# Changing a minibinder against Alba

Our target was the DNA/RNA-binding protein Alba, from the TACK group.

Target sequence: MTEEKQEKEAAPKEEEKPQPKTPSPSENIVLIGKKPVMNYVVACLTFFNSGAKKVIVKARGRAISRAVDTVELLRRAFVKDVQLQNITIGTEEVTRAEGQKANVSSIEIALVKP

Starting binder: DNLAYFLQNGGESLFDPSQFKVISGFMSKTQKLNFLNVLIEEYEKTILEAKFFKRRTKSKKDLKKIKDIEKRAKKFKKKAKKLKKKVEAQ

Predicted structure:
């Protein structure tokens, strides 16, 4: 069942202001989740367009591949002079709903504009 | 698993081009065209992958998901091409 994104913004109540894109509070961080890659590309572009010199792309587990896709599309199609300052990979321990602990791979990709 | 990756990325992760006007306000014409070209390529890839998996998948549940993804990708491709023509025409 794929109702067009008639999400909560369709609720006609109190001014369901659409959730505005919220830049990361103080660190120019883009956390990669389940949204389309192009949404994360736009998030990076928004930071750079606002004058940011550095943006951190972070992802865990299955989102890591999407993080790499995001960075490569940004570089190829939008900000050709962006530099990869570092890539850090690691492991994070997470607690599942049943209380089991699991290790999950992680990545941080630091992007800088010259 | 290639099928699992396809189902995850072709489902709710497929970019809806109806959002394009809102998210592209700061973009130059060249950036808008690049964005739309990338989308069209991704939709074409999704359509081809959907056809590939349809021929090789026996699960009725998975087949339904693959067909839904293909249908949405075709719809989104049409929308993105219309948007591209509008951007080209200014």
């Amino acid at each position: 069942m794929t109702e067009e994104k008639q999400e909560k913004e369709a609720a006609p109540k109190e001014e369901e202001k659409p959730q505005p894109k919220t830049p990361s509070p103080s660190e120019n961080i883009v956390l990669i989740g389940k949204k389309p890659v192009m949404n994360y590309v736009v998030a990076c572009l928004t930071f750079f367009n606002s004058g940011a010199k550095k943006v951190i792309v972070k992802a865990r587990g299955r989102a890591i591949s999407r993080a790499v896709d995001t960075v490569e599309l940004l570089r190829r199609a939008f900000v050709k002079d962006v530099q990869l300052q570092n890539i850090t990979i690691g492991t994070e321990e997470v607690t599942r709903a049943e209380g089991q602990k699991a290790n999950v791979s992680s990545i941080e990709i630091a992007l800088v504009k010259p | 698993d290639n099928l699992a990756y396809f189902l995850q990325n072709g489902g709710e992760s497929l970019f809806d081009p109806s959002q394009f006007k809102v998210i592209s306000g700061f973009m130059s014409k060249t950036q808008k065209l690049n964005f739309l070209n990338v989308l069209i390529e991704e939709y074409e890839k999704t359509i081809l992958e959907a056809k590939f998996f349809k021929r090789r998948t026996k699960s009725k549940k998975d087949l339904k998901k693959i067909k839904d993804i293909e249908k949405r990708a075709k719809k989104f491709k049409k929308k993105a091409k219309k948007l591209k023509k509008k951007v080209e025409a200014q």

Every structure and outcome here was computed, so what we say about binding is prediction rather than measurement.

## I23V + E42M

Our first mutant, I23->V + E42->M, was predicted to be strongly advantageous and became the current lead. In the binder's second helix, valine rested against target V42 just as isoleucine had. In the third helix, E42 had made no lasting contact, whereas methionine reached target M38. Replacing a charge with a flexible, greasy side chain there probably extended the hydrophobic interface, though we cannot separate the two changes.

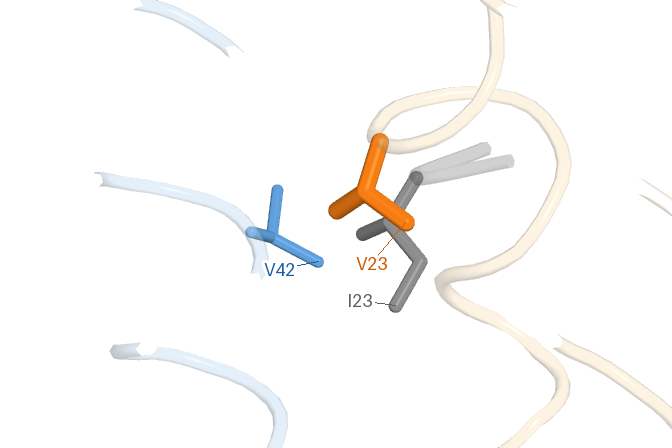
I23->V beside target V42, with the old side chain gray, the new one orange and target residues blue. Each close-up shows one of several predicted models, with close polar atoms joined by dashes; some don't hold up in repeat predictions, and the text doesn't count them.

## Y5W + Q19E + F26L

Y5->W + Q19->E + F26->L was predicted to be severely damaging. In the first helix, tryptophan lost the tyrosine's faint touch on target D69. In the second, glutamate only grazed target N39, where glutamine had made a hydrogen bond. Leucine 26 stayed against target N49 and hydrogen-bonded to it through the backbone, but gave up the phenylalanine's contacts with target L45 and T46. Any of these losses could have mattered.

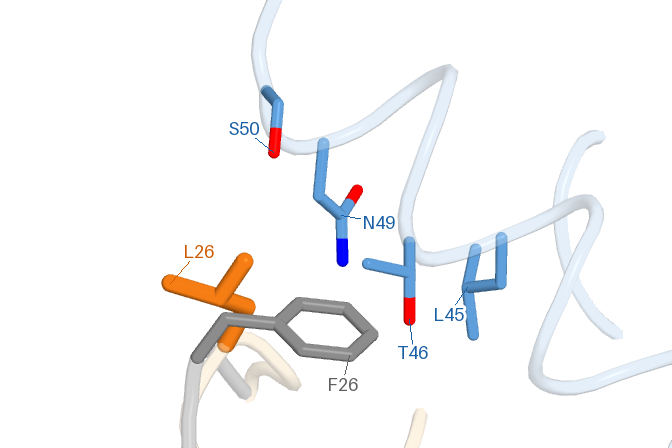
F26->L with target L45, T46, N49 and S50.

## Y5K + F35L + V38S

For Y5->K + F35->L + V38->S, the prediction was again heavily damaging, with no reliable placement of the binder. In the lead's third helix, F35 lay against target M38, V42 and F78, and V38 against target M38, L73 and F78. Shrinking one and making the other polar plausibly undermined this hydrophobic cluster; binder Y5 had been only peripheral.

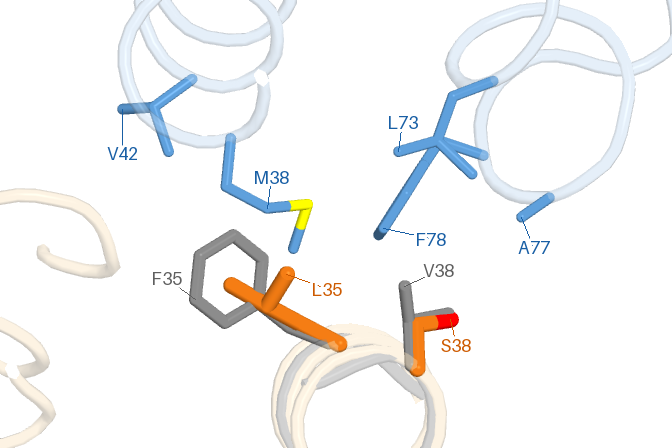
F35->L + V38->S laid onto the earlier design's pose, with target M38, V42, L73, A77 and F78.

## S13L + L14Q + F15M

Three neighboring loop changes, S13->L + L14->Q + F15->M, were predicted to be very damaging. Leucine could not reproduce the serine's hydrogen bond to the backbone of target K34, and glutamine lost a light touch on target P36. Methionine kept the ring's partners, target P36, M38 and N39. Farther away, binder M27, Q31 and N34 gained packing around target A77 and F78, while binder V38 lost F78. The loop's lost hydrogen bond is one possible culprit.

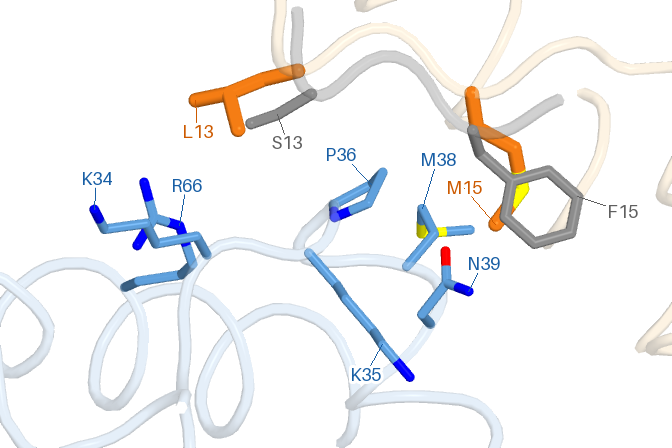
F15->M + S13->L with target K34, K35, P36, M38, N39 and R66.

## F26I + K32R + V38I

The mutant F26->I + K32->R + V38->I was predicted to be advantageous and took over as the current lead. Isoleucine 26 retained target L45 and T46, which leucine had lost, and made a backbone hydrogen bond to target N49. Isoleucine 38 met the same target residues as valine, M38, L73 and F78, perhaps filling the space better. Neither lysine nor arginine at binder position 32 engaged the target steadily. Meanwhile, the unchanged binder Q31 settled against target F78 and hydrogen-bonded to its backbone.

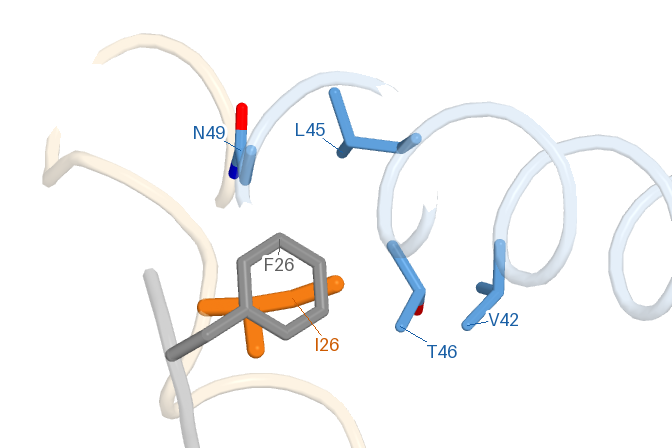
F26->I with target V42, L45, T46 and N49.

## S13F + I26G + Q31E

S13->F + I26->G + Q31->E was predicted to be highly damaging, and its position on the target was uncertain. Glycine removed the side chain covering target L45 and T46. Glutamate lacked the amide donor with which glutamine could bond to the backbone of target F78. Phenylalanine added bulk where serine had skimmed target K34, P36 and R66. Each is a reasonable suspect.

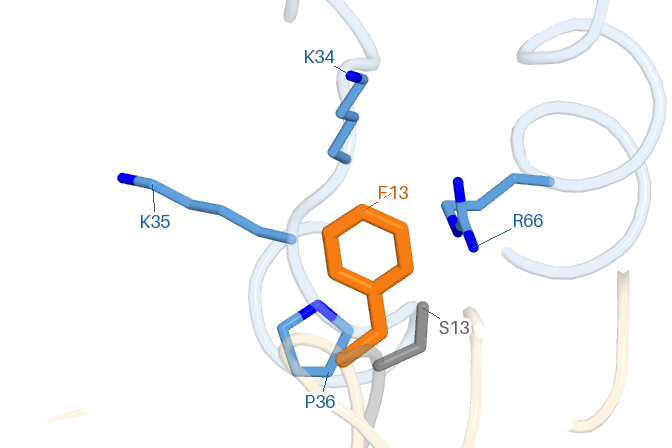
S13->F laid onto the earlier design's pose, with target K34, K35, P36 and R66.

## I26K + Q31H

With I26->K + Q31->H, the predicted effect was severely damaging. Histidine preserved both the packing and the backbone hydrogen bond at target F78, but lysine lost the isoleucine's hold on target L45, T46 and N49. Binder M42 also left target M38, although binder M27 gained F78. The contacts suggest that a charged side chain suited position 26 poorly, without clearing the histidine.

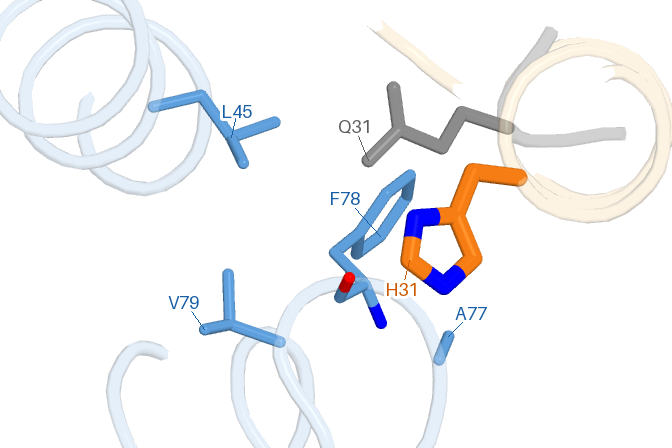
Q31->H with target L45, A77, F78 and V79.

## S13T + F35K + I38V

Next came S13->T + F35->K + I38->V, predicted to be very damaging and left without a dependable binding arrangement. Threonine was a modest change in the loop, and valine 38 had served in earlier leads. Suspicion therefore falls on the lysine, which put a charge where a ring had nestled among target M38, V42 and F78.

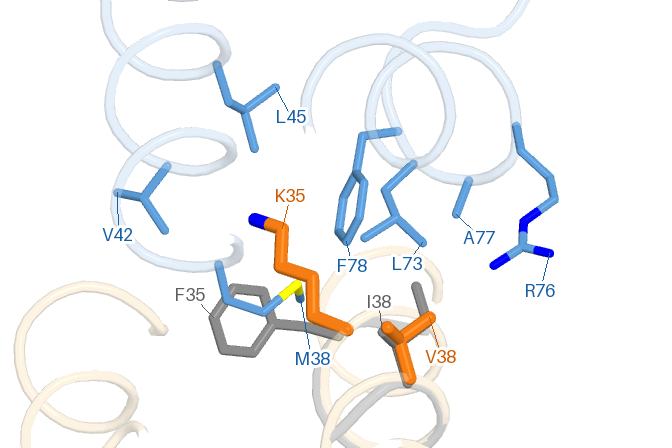
I38->V + F35->K laid onto the earlier design's pose, with target M38, V42, L45, L73, R76, A77 and F78.

## Q8M + N34Y + F35Y

Q8->M + N34->Y + F35->Y was also predicted to be heavily damaging, with no convincing complex. Binder Q8 had only brushed target K34 and R62, but binder N34 had hydrogen-bonded to the backbone of target A77. A tyrosine there might have been too large, while the one at position 35 brought a hydroxyl to a hydrophobic patch.

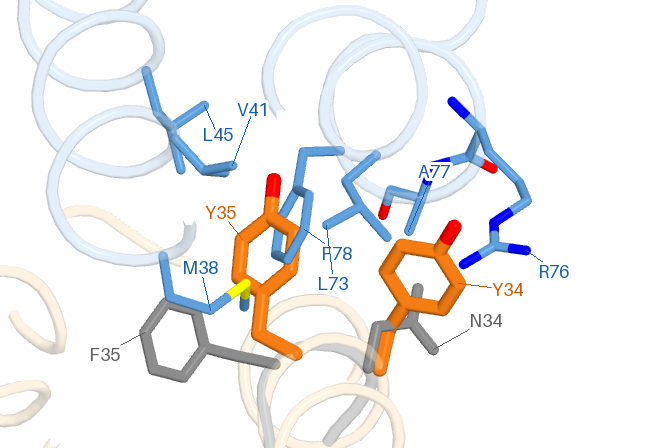
F35->Y + N34->Y laid onto the earlier design's pose, with target M38, V41, L45, L73, R76, A77 and F78.

## S13L + I26K + F53L

The combination S13->L + I26->K + F53->L was predicted to be strongly damaging and could not be placed with confidence. Two of these changes had already appeared in unfavorable mutants: leucine beside the target's K34 loop, and lysine in place of the isoleucine covering target L45 and T46. Binder F53, in the third helix, had no regular target partner, so any effect there was presumably indirect.

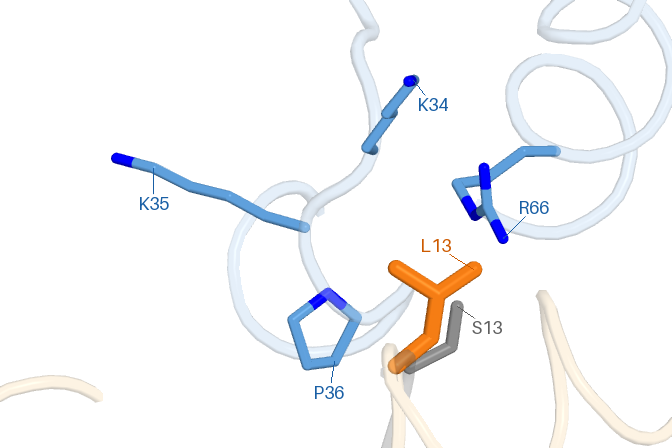
S13->L laid onto the earlier design's pose, with target K34, K35, P36 and R66.

## N9Y + F15Y + V22G

N9->Y + F15->Y + V22->G was predicted to be advantageous, making it the current lead. In the first helix, tyrosine 9 traded a hydrogen bond with target R66 for packing against it, and aromatic rings often pair well with arginine. Tyrosine 15 kept the loop's contacts with target P36, M38 and N39. Binder position 22 stayed out of steady contact, while binder M27 gained target F78. The new packing may explain the gain, but no change was tested alone.

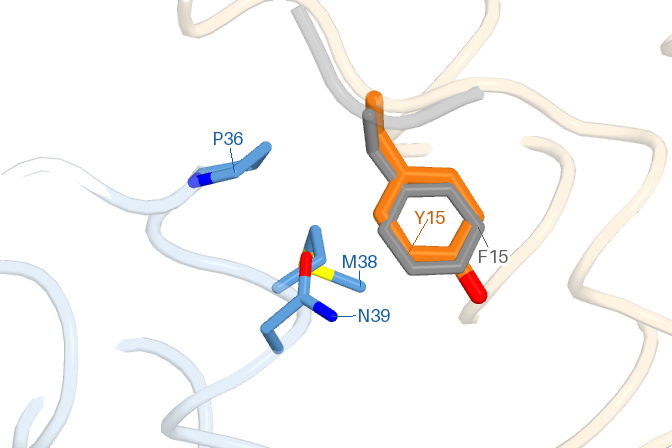
F15->Y with target P36, M38 and N39.

## L14A + F35V

We then saw L14->A + F35->V, a pair predicted to be severely damaging, with no trustworthy pose. Binder L14 had only grazed target P36, though it may have supported the loop. Valine remained hydrophobic but was probably too short to span target M38, V42 and F78 as phenylalanine had.

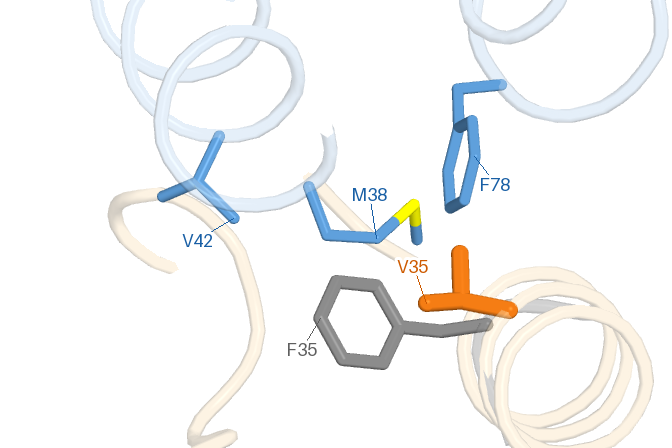
F35->V laid onto the earlier design's pose, with target M38, V42 and F78.

## Q8D + Q19E + Q31D

Three acidic changes, Q8->D + Q19->E + Q31->D, were predicted to be damaging, though more moderately. Aspartate 8 turned a hydrogen bond with target R62 into a salt bridge, binder Y9 gained contact with that arginine, and glutamate 19 kept the hydrogen bond to target N39. But aspartate 31 lost the bond to target F78's backbone. Nearby, binder M27 let go of target L45 and F78, and binder N34 lost its packing against target A77. Those losses apparently outweighed the salt bridge.

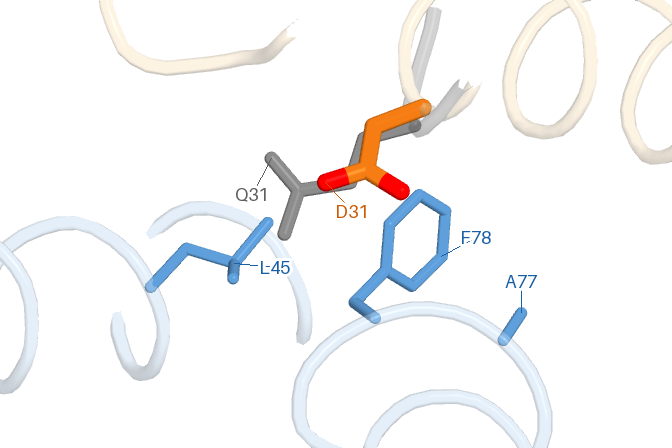
Q31->D with target L45, A77 and F78.

## S13H + I38S + L39D

For S13->H + I38->S + L39->D, the predicted result was highly damaging, and the binding mode was unresolved. Binder I38 and L39 had both leaned on target M38, with I38 also reaching target L73 and F78. Serine and aspartate would cover that oily surface poorly. Histidine also replaced the serine that had bonded to target K34's backbone.

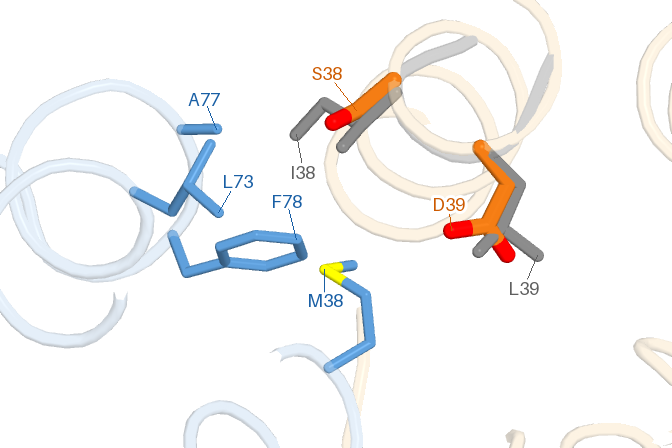
I38->S + L39->D laid onto the earlier design's pose, with target M38, L73, A77 and F78.

## Y15V + F35Y + L39I

Y15->V + F35->Y + L39->I was predicted to be very damaging, and the binder shifted on the target. Valine 15 kept target P36 but lost M38 and N39, tyrosine 35 lost target V42, and isoleucine 39 lost target M38. Binder I38 slid from target M38 and F78 toward R76 and A77, and binder M27 left target L45. Hydrophobic character alone seemed insufficient without the matching shapes.

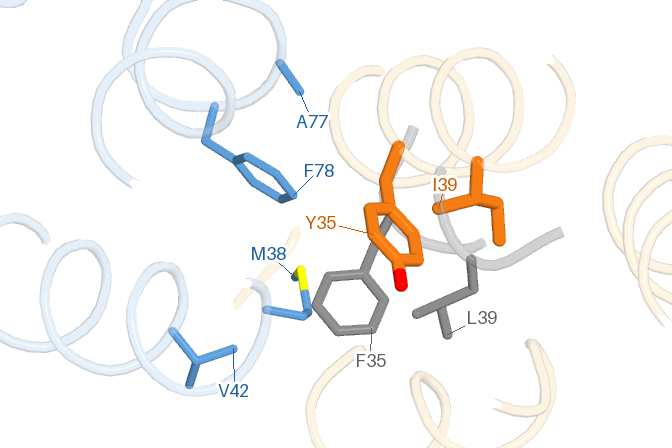
F35->Y + L39->I with target M38, V42, A77 and F78.

## Q8E + Y15D + Q31I

The changes Q8->E + Y15->D + Q31->I were predicted to be strongly damaging, leaving no credible placement. Glutamate might still have paired with target R62. However, aspartate replaced the ring lying over target P36, M38 and N39 with a small charge, and isoleucine's side chain could not hydrogen-bond to target F78's backbone.

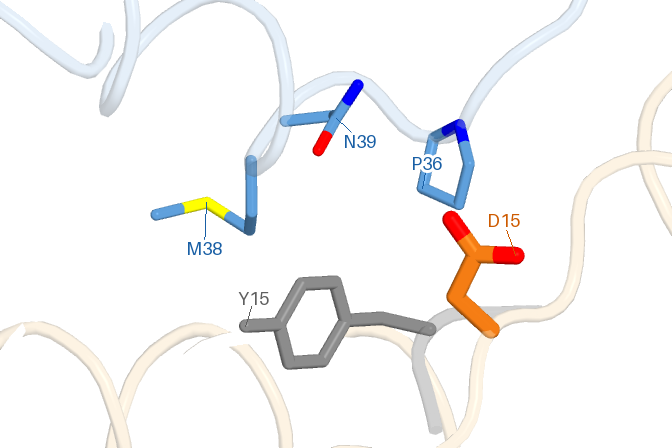
Y15->D with target P36, M38 and N39.

## L14V + Q31L

L14->V + Q31->L was predicted to be heavily damaging, again without a reliable pose. Valine altered a loop residue that had only skimmed target P36. Leucine resembled glutamine in size but lacked the amide that bonded to target F78's backbone. That bond may have mattered, though an effect on the loop cannot be excluded.

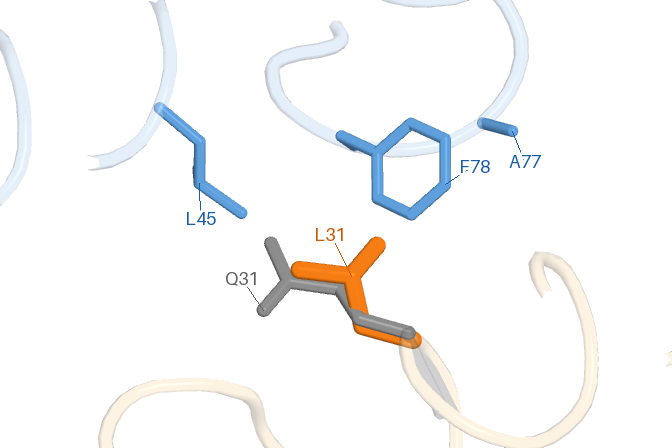
Q31->L laid onto the earlier design's pose, with target L45, A77 and F78.

## What this target wants from a binder

The best design carried forward I23->V + E42->M, then F26->I + K32->R + V38->I, then N9->Y + F15->Y + V22->G. Its modelled interface was confident, and it was predicted to bind far better than the start.

Final binder: DNLAYFLQYGGESLYDPSQFKGVSGIMSKTQRLNFLNILIEMYEKTILEAKFFKRRTKSKKDLKKIKDIEKRAKKFKKKAKKLKKKVEAQ

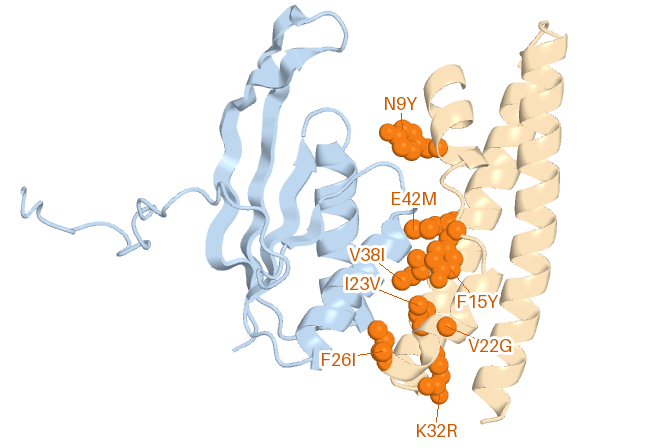
The whole final complex, with the target pale blue, the binder pale orange and side chains that differ from the start as orange spheres.

Because changes always came in groups, our lessons about single positions are inferences. The predictions favored close hydrophobic coverage of target M38, V42, L73 and F78, supplied by binder F35, I38, L39 and M42, with V23 alongside. Every mutant that replaced binder F35 fared much worse, even with tyrosine. Toward target L45 and T46, the favored design offered isoleucine at position 26, with M27 bridging target L45 and F78. It placed aromatic rings at position 15, over target P36, M38 and N39, and at position 9, against target R66.

Around this core, the predictions favored neutral hydrogen-bonding side chains: binder S13, Q31 and N34 for the backbone of target K34, F78 and A77 respectively, and binder Q8 and Q19 for target R62 and N39. No mutant replacing any of them improved on its lead. Above all, the predictions argued against charged or small polar residues in the hydrophobic patch, a smaller side chain at position 15 or 35, and giving up the serine at 13 or the glutamine at 31.